# Editing a nanobody against a bacterial antitoxin-like protein

A phenylalanine stood out at this binding site, a large aromatic ring on a helix dotted with glutamates. It belonged to the target, a bacterial protein containing an antitoxin Xre/MbcA/ParS-like toxin-binding domain. The binder was a nanobody of 113 residues. Every structure and binding outcome described here was computed, not measured.

Target sequence: MSTLTEILSTDKIPAGEVSVFIKEIIQNTGVTEKTLAQAIGMSESQLHRMISKKSGNYRKHTVRPLERIAILVEEARKTLTAKGAKKWLNTPNPYLHDVAPILCLRSDKELEKVLSILASIKYGFPA

Starting nanobody: EVQLVESGGGVVQPGGSLRLSCVASRITSALGFIAWYRQTPGNQRDWLATIAGSGMPAYADSVKGRFTVSRDNAKNTVYLQMNSLRPEDTALYYCRDGFRGYWGQGTLVTVSS

Modelled complex:
Amino acid sequence: MSTLTEILSTDKIPAGEVSVFIKEIIQNTGVTEKTLAQAIGMSESQLHRMISKKSGNYRKHTVRPLERIAILVEEARKTLTAKGAKKWLNTPNPYLHDVAPILCLRSDKELEKVLSILASIKYGFPA
Amino acid sequence: EVQLVESGGGVVQPGGSLRLSCVASRITSALGFIAWYRQTPGNQRDWLATIAGSGMPAYADSVKGRFTVSRDNAKNTVYLQMNSLRPEDTALYYCRDGFRGYWGQGTLVTVSS
């Protein structure tokens, strides 16, 4: 039996919440707004508007690329130190054709690949 | 499995204050953020405030200046301090874990004379 509340709130994310989420990502990754915009497939001006906007809503699918970054950051910080995660996320990786992990998250399948590379560190493989 | 438990609701007079708590068995959302919402019968839930793992908050215009969100990571608890309460703040108050929308069962706040 699901609650009515789960049904009613599934598809819209308040803009104020998205703004804080973007700022939290920048703080945890050390990326520039330019790099973040590239990572999520937006222009810098679109990203800046999302950071600045205080009212209204975004659809979940619009926010999904940001969610992928946050998932990777959380897992990287669990596997590495906070400083190590920042370095790893931004360092070109040979298993990713010399592209930084944070730039390899354009789909859920890409996220899965990057997470598997990160997980290999737990088991003693270089990554 | 994530469990969220809201508490601290009750009956207060207009102008009064309450502090709500949201205890999580674990934080499973990316970057550990928790949001507060409220709902009146027949209406959709309204977003009130969000707090990120860092402690960075955001507020809806309707409650800015009256409500404050804070967190105590050692206790896996997020608080909503509600001041200058008005009858229109009467609602069922929920916390939510991340974008995935796991919700608690709610705590009732009634503001009436």

Numbering runs sequentially along each chain, without an antibody scheme. Every edit was made in the binder, and each round was compared with the parent, the best design up to that point.

In the starting model, the target's Phe21 was surrounded by the binder's Leu31 and Phe33 from CDR1 and Phe99 from CDR3. The target's Glu17 met binder Thr50 and Arg96, while its Glu24 accepted hydrogen bonds from binder Ser54 in CDR2.

## Round 1: M56K and F99Y

The predicted binding outlook for M56K with F99Y was strongly negative. In CDR2, Met56 had rested against the target's Val20 and Lys23, while Phe99 lay among target residues including Ile13, Phe21 and Val63. The variant could not be placed reliably on the target. Lysine may have been repelled by Lys23, or the tyrosine hydroxyl may have lacked a partner, but the two edits could not be separated.

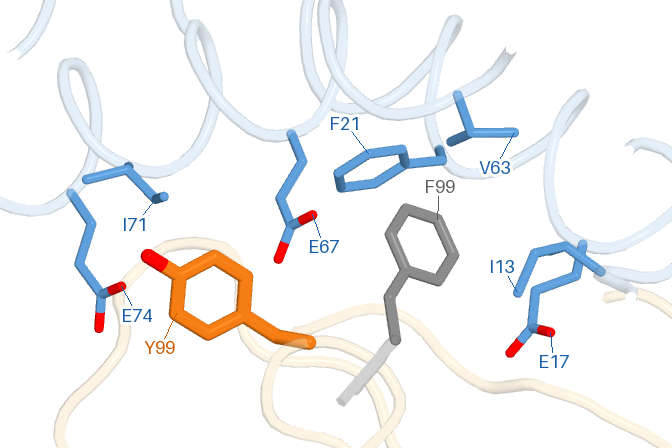
F99Y is laid onto the parent's pose near target Ile13, Phe21 and Val63, with the old side chain gray, the new one orange and target residues blue. Each close-up shows one of several predicted models, with close polar atoms joined by dashes; a bond that most other predictions lack is treated as absent in the text.

## Round 2: G53H and A58N

G53H and A58N likely made the nanobody a much looser binder than the parent. Both positions lay in CDR2, where Gly53 had only grazed the target's Glu24, and Ala58 its Gly16 and Val20. No dependable complex emerged. Small residues with few contacts can still lie close to a surface, so the larger replacements may have lacked room.

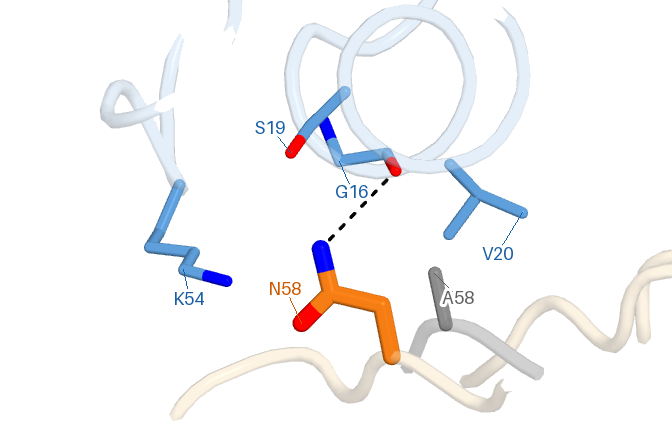
A58N is shown with target Gly16, Ser19, Val20 and Lys54.

## Round 3: F33L and R96W

With F33L and R96W in place, predicted binding fell sharply. Phe33 had leaned on the target's Glu17 and Phe21, and Arg96 in CDR3 had formed a salt bridge with Glu17. The variant's position was left uncertain. The pair removed an aromatic contact and a complementary charge together, and either loss could have mattered.

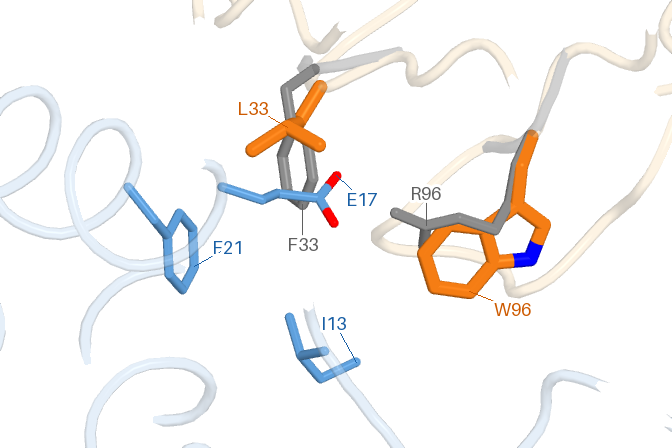
F33L and R96W are laid onto the parent's pose beside target Ile13, Glu17 and Phe21.

## Round 4: T28R, L31K and F33K

In the variant carrying T28R, L31K and F33K, the modelled association was far weaker than in the parent. Thr28 had merely brushed the target's Glu74, but Leu31 had nestled against its Phe21, Ile25, Ala70 and Val73, with Phe33 also on Phe21. No credible arrangement was found. Despite the nearby glutamates, positive charges in CDR1 were probably poor substitutes for hydrophobic cover on this patch.

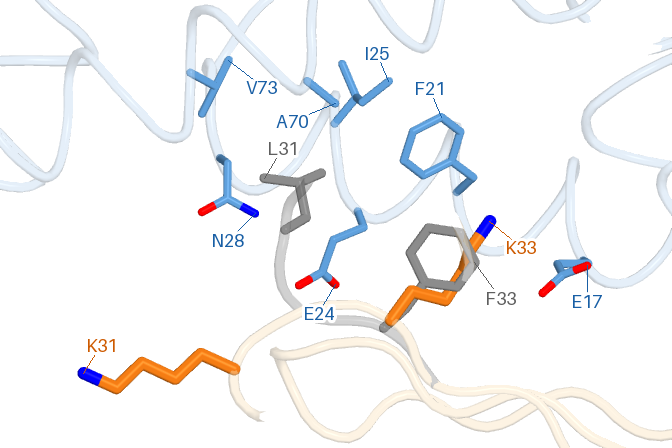
L31K and F33K are laid onto the parent's pose near target Phe21, Ile25, Ala70 and Val73.

## Round 5: A30I, A52S and M56I

Together, A30I, A52S and M56I were expected to improve binding. Ala30 in CDR1 had hardly reached the target's Glu74, whereas Ile30 pressed against its Phe21, Glu67 and Ala70. In CDR2, Ser52 added a hydrogen bond to target Glu24, and Ile56 kept methionine's contacts with target Val20 and Lys23.

Elsewhere, binder Ser54 gained a hydrogen bond to target Gln27, and binder Arg45 a salt bridge with target Glu6. Extra hydrophobic burial and polar pairing both plausibly helped, though no edit was isolated. All three entered the new parent.

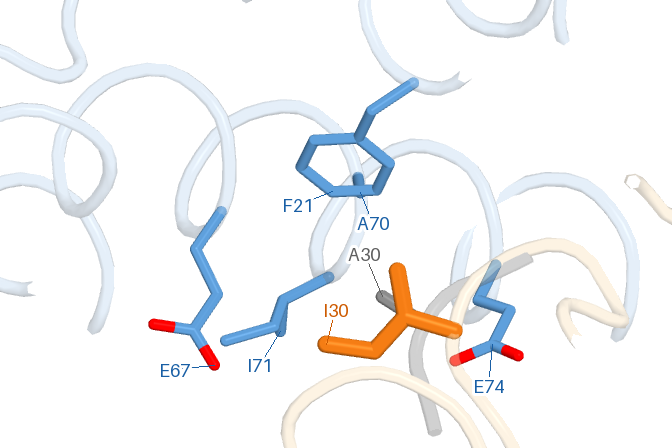
A30I is shown with target Phe21, Glu67, Ala70, Ile71 and Glu74.

## Round 6: S54K and F99N

For S54K with F99N, the computed outlook was decidedly unfavorable. Ser54 had hydrogen-bonded to the target's Glu24 and Gln27, and Phe99 had covered its Ile13, Glu17, Phe21 and Val63. The model gave no trustworthy placement. Lysine probably could not copy serine's short-range bonding, and asparagine offered little of phenylalanine's nonpolar surface.

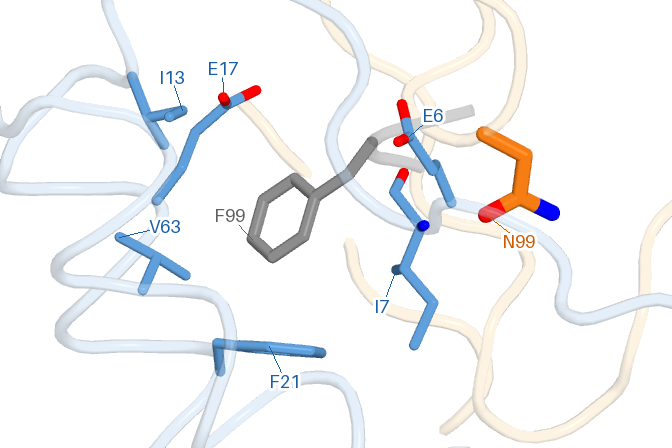
F99N is shown near target Ile13, Glu17, Phe21 and Val63.

## Round 7: T50N

T50N likely left the nanobody binding far more loosely than the parent. Thr50 in CDR2 had both touched and hydrogen-bonded to the target's Glu17, and this edit alone was enough to lose a well-defined complex. Asparagine can also donate hydrogen bonds, which suggested that threonine's reach and branched shape mattered as well as its polarity.

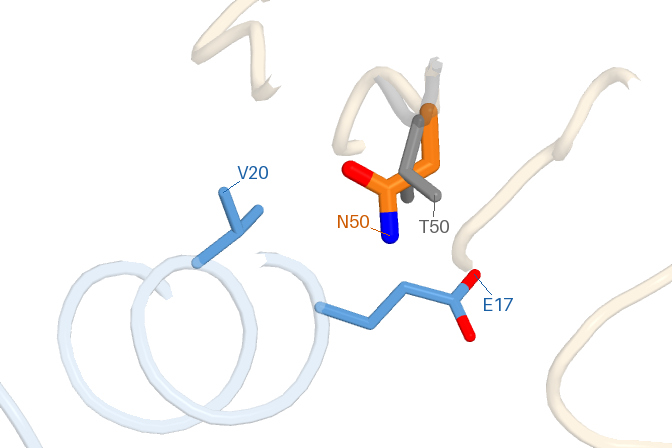
T50N is laid onto the parent's pose beside target Glu17 and Val20.

## Round 8: I30V, F33N and A35D

Once I30V, F33N and A35D were introduced, predicted binding dropped steeply. The binder shifted, and position 30 moved from the target's Phe21, Glu67 and Ala70 to its Val73, Glu74 and Arg77. Asn33 only skimmed target Val20, Phe21 and Glu24, where the ring had sat firmly.

Asp35 put a negative charge beside target Glu17, which alanine had scarcely touched, and binder Thr50 lost its hydrogen bond to that glutamate. Repulsion and thinner packing were both plausible causes.

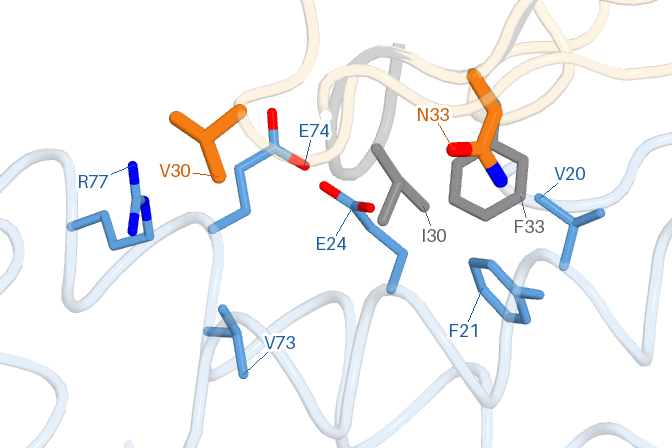
I30V and F33N are shown with the old binder laid onto the new pose, near target Val20, Phe21, Glu24, Val73, Glu74 and Arg77.

## Round 9: G98V

In the G98V variant, the predicted hold on the target was stronger than in the parent. Gly98 in CDR3 had made no lasting contact, while valine settled against the target's Glu17. The pose shifted too: binder Ser29 gained a hydrogen bond to target Glu74, and binder Ile30 traded target Phe21 for Ile25 and Asn28. Binder Leu31 lost target Glu24 and Val73.

Valine may have filled a gap or stiffened the loop. The gain belonged to this single edit, which was carried forward.

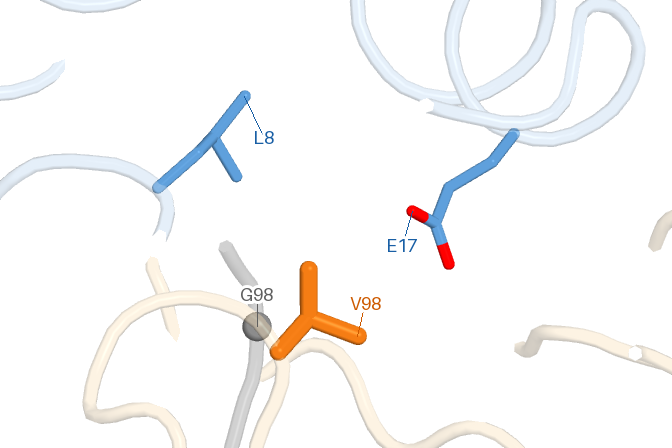
G98V is shown with target Leu8 and Glu17.

## Round 10: P57I and R100Y

P57I with R100Y was expected to strengthen binding. Position 57 in CDR2 only brushed the target's Val20, before and after. Arg100 in CDR3 had no stable partner in the parent, whereas Tyr100 hydrogen-bonded to target Lys78, a residue that arginine's charge would tend to repel.

Binder Ile30 moved from target Ile25 and Asn28 to Arg77 and Lys78, and its backbone bonded to target Glu74 as binder Ser29 let go. Tyrosine offered the more visible explanation, but removing proline could also have helped. Both edits joined the parent.

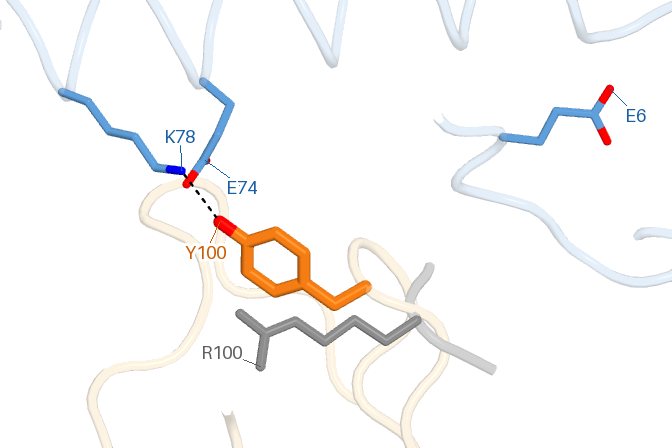
R100Y is shown with target Glu6, Glu74 and Lys78.

## Round 11: L31I, F33Y and Y100L

The modelled outlook for L31I, F33Y and Y100L was very poor. Ile31 kept leucine's contact with target Ala70 and its backbone bond to target Glu74, but exchanged Asn28 for Glu24 and Val73. Tyr33 retained the ring's contacts and added a hydrogen bond to the backbone of target Phe21. Leu100 lost the bond to target Lys78 and only grazed the target's Leu4 and Glu6. That loss may have contributed, although three simultaneous edits left the cause open.

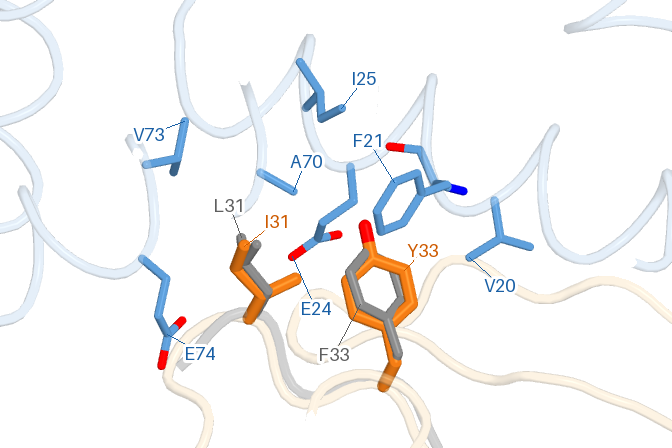
L31I and F33Y are shown near target Phe21, Glu24, Ala70, Val73 and Glu74.

## Round 12: T50E

T50E likely made for a far weaker binder than the parent. Threonine's hydroxyl had bonded to the target's Glu17, and with glutamate there the complex could not be modelled convincingly. Two neighboring carboxylates would repel, but neutral asparagine had also fared badly, so the likelier common cause was losing threonine's particular fit.

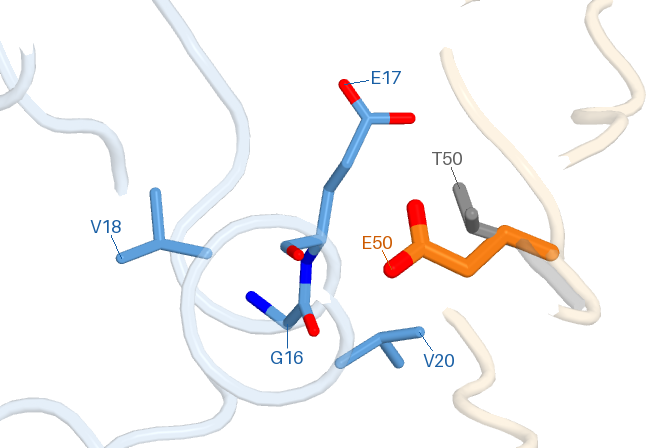
T50E is laid onto the parent's pose beside target Gly16, Glu17, Val18 and Val20.

## Round 13: G53S and S54A

With G53S and S54A in place, computed binding declined. The pair effectively moved a hydroxyl one position along CDR2. Ser53 gained a hydrogen bond to the target's Glu24, but Ala54 lost serine's bonds to Glu24 and Gln27 and kept only a light touch. The new bond apparently did not compensate, even with binder Ile56 also reaching Glu24.

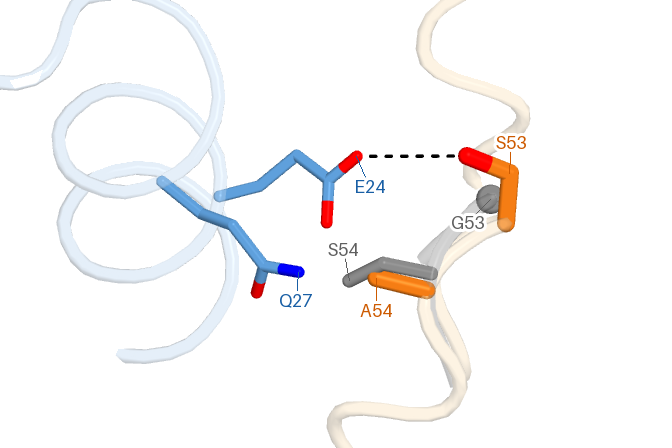
G53S and S54A are shown with target Glu24 and Gln27.

## Round 14: I30W, T50K and A58L

In the variant with I30W, T50K and A58L, predicted binding was much weaker than in the parent. Ile30 had lain along the target's Glu74, Arg77 and Lys78, Thr50 had bonded to its Glu17, and Ala58 had sat against its Gly16. No reliable pose remained. All three replacements were larger, so crowding was plausible, and offering Glu17 an opposite charge did not rescue the combination.

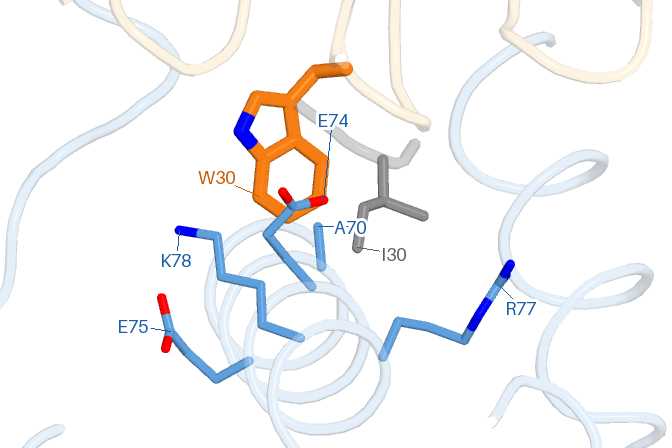
I30W is laid onto the parent's pose near target Glu74, Arg77 and Lys78.

## Round 15: L31Q, F33Y and S54R

L31Q, F33Y and S54R were expected to weaken binding greatly. Gln31 made no consistent contact, giving up leucine's hold on the target's Asn28, Ala70 and Glu74, while Tyr33 kept the ring's neighbors. Arg54 bonded to target Asn28, but lost serine's hydrogen bonds to target Glu24 and Gln27 and came close to the like-charged target Arg77. Both the detached position 31 and the disrupted CDR2 bonding probably carried a cost.

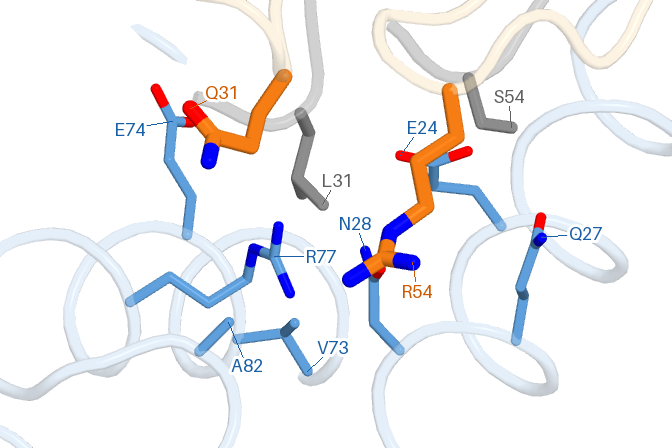
S54R and L31Q are shown near target Glu24, Gln27, Asn28, Glu74 and Arg77.

## Round 16: F33Y and A58G

The predicted outlook for F33Y with A58G was negative. Tyr33 preserved contact with the target's Val20, Phe21 and Glu24 and again bonded to the Phe21 backbone. Gly58 lost alanine's contact with target Gly16 and just skimmed Val20. The missing methyl group, added flexibility or the cost of burying a hydroxyl could each have been responsible. An extra hydrogen bond did not guarantee a better design.

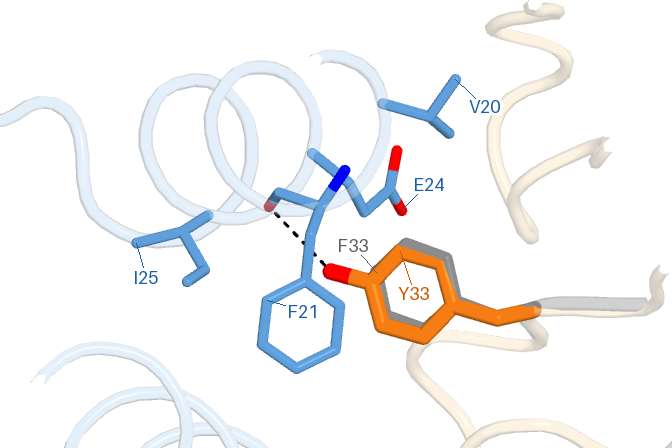
F33Y is shown with target Val20, Phe21, Glu24 and Ile25.

## Round 17: S54H and R96F

S54H and R96F likely loosened binding considerably relative to the parent. Ser54 had bonded to the target's Glu24 and Gln27, and Arg96 by this stage bonded to its Ser9. The variant had no convincing placement. Two rings had replaced two well-positioned hydrogen-bond donors, and either may have fitted badly.

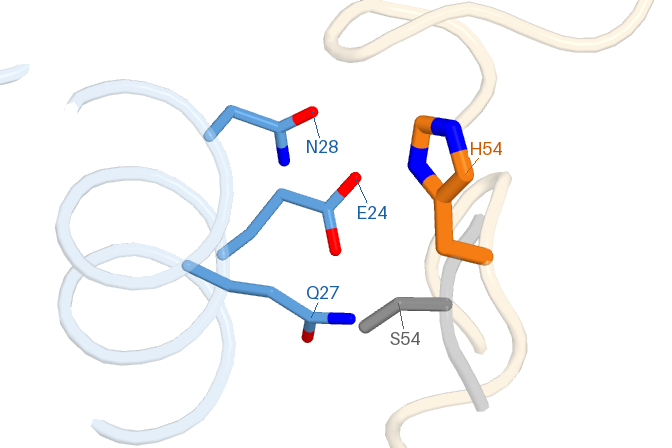
S54H is shown with target Glu24, Gln27 and Asn28.

## Round 18: I56S, A58I and Y100T

With I56S, A58I and Y100T in place, modelled binding fell a long way. Ile56 had covered the target's Val20 and Lys23, Ala58 had met its Gly16, and Tyr100 had reached its Lys78. The complex could not be located with any certainty. Serine offered less nonpolar surface, isoleucine may have crowded Gly16, and threonine was probably too short to reach the lysine.

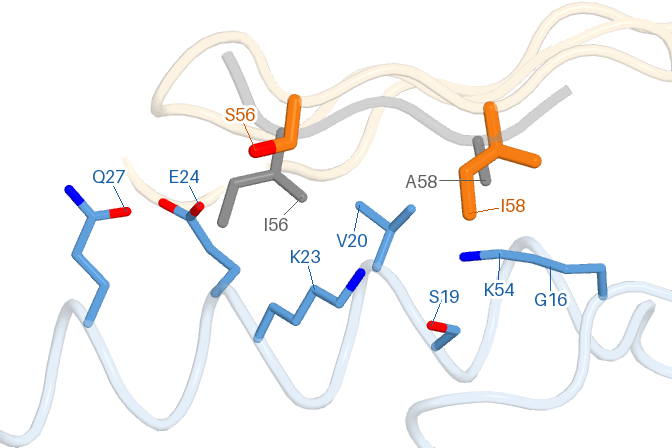
I56S and A58I are shown near target Gly16, Ser19, Val20 and Lys23.

## Round 19: F99R

In the F99R variant, the predicted interaction was weaker than in the parent. Phe99 by now lay against the target's Ile7, Ala70, Ile71 and Glu74. Arginine kept Ile7 and formed a salt bridge with Glu74, but lost Ala70 and Ile71, while binder Ile30 lost its backbone bond to Glu74. This single edit suggested that hydrophobic packing here was worth more than a new charge pair.

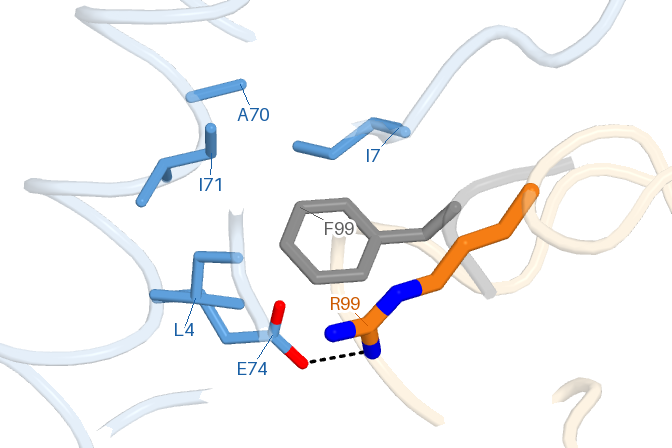
F99R is shown with target Leu4, Ile7, Ala70, Ile71 and Glu74.

## The resulting design

The best design was the parent established in round 10, carrying A30I, A52S, M56I, P57I, G98V and R100Y. It was predicted to bind far better than the starting nanobody, with a confidently modelled interface.

Final nanobody: EVQLVESGGGVVQPGGSLRLSCVASRITSILGFIAWYRQTPGNQRDWLATISGSGIIAYADSVKGRFTVSRDNAKNTVYLQMNSLRPEDTALYYCRDVFYGYWGQGTLVTVSS

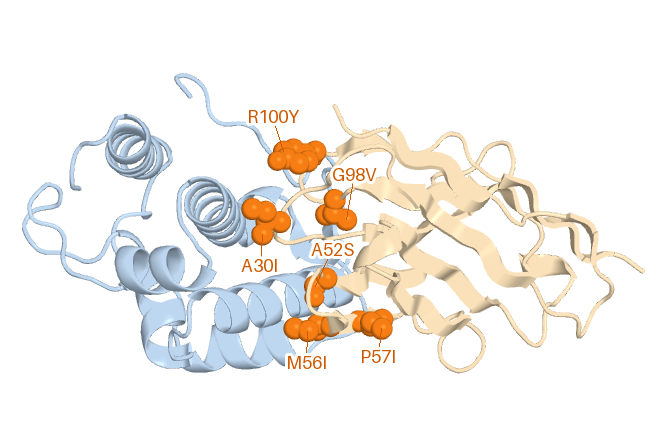
The whole final complex is shown with the target pale blue, the binder pale orange and the side chains that differ from the start as orange spheres.

## What this target wants from a binder

The predictions favored hydrophobic side chains across the target's two main helices. Binder Phe33 and Val98 covered target Phe21, binder Leu31 and Phe99 met target Ala70, and binder Ile56 lay on target Val20 and Lys23. Binder Ile30 rested along target Glu74, Arg77 and Lys78, while binder Trp47 and the small Ala58 sat against target Gly16.

For the target's glutamates, the models favored short hydroxyl side chains: binder Thr50 for Glu17, and binder Ser52 and Ser54 for Glu24. Longer polar residues served at the edge, with binder Arg96 reaching target Ser9 and binder Tyr100 reaching target Lys78.

Single edits gave the firmest guidance, favoring threonine at binder position 50, valine over glycine at 98 and phenylalanine over arginine at 99. Combined edits argued more tentatively against bulk at 54 and 58, polar replacements at 31 and 33, and further acidic residues near target Glu17. Above all, the predictions discouraged trading a close hydrophobic fit for a charge merely because a target glutamate lay nearby.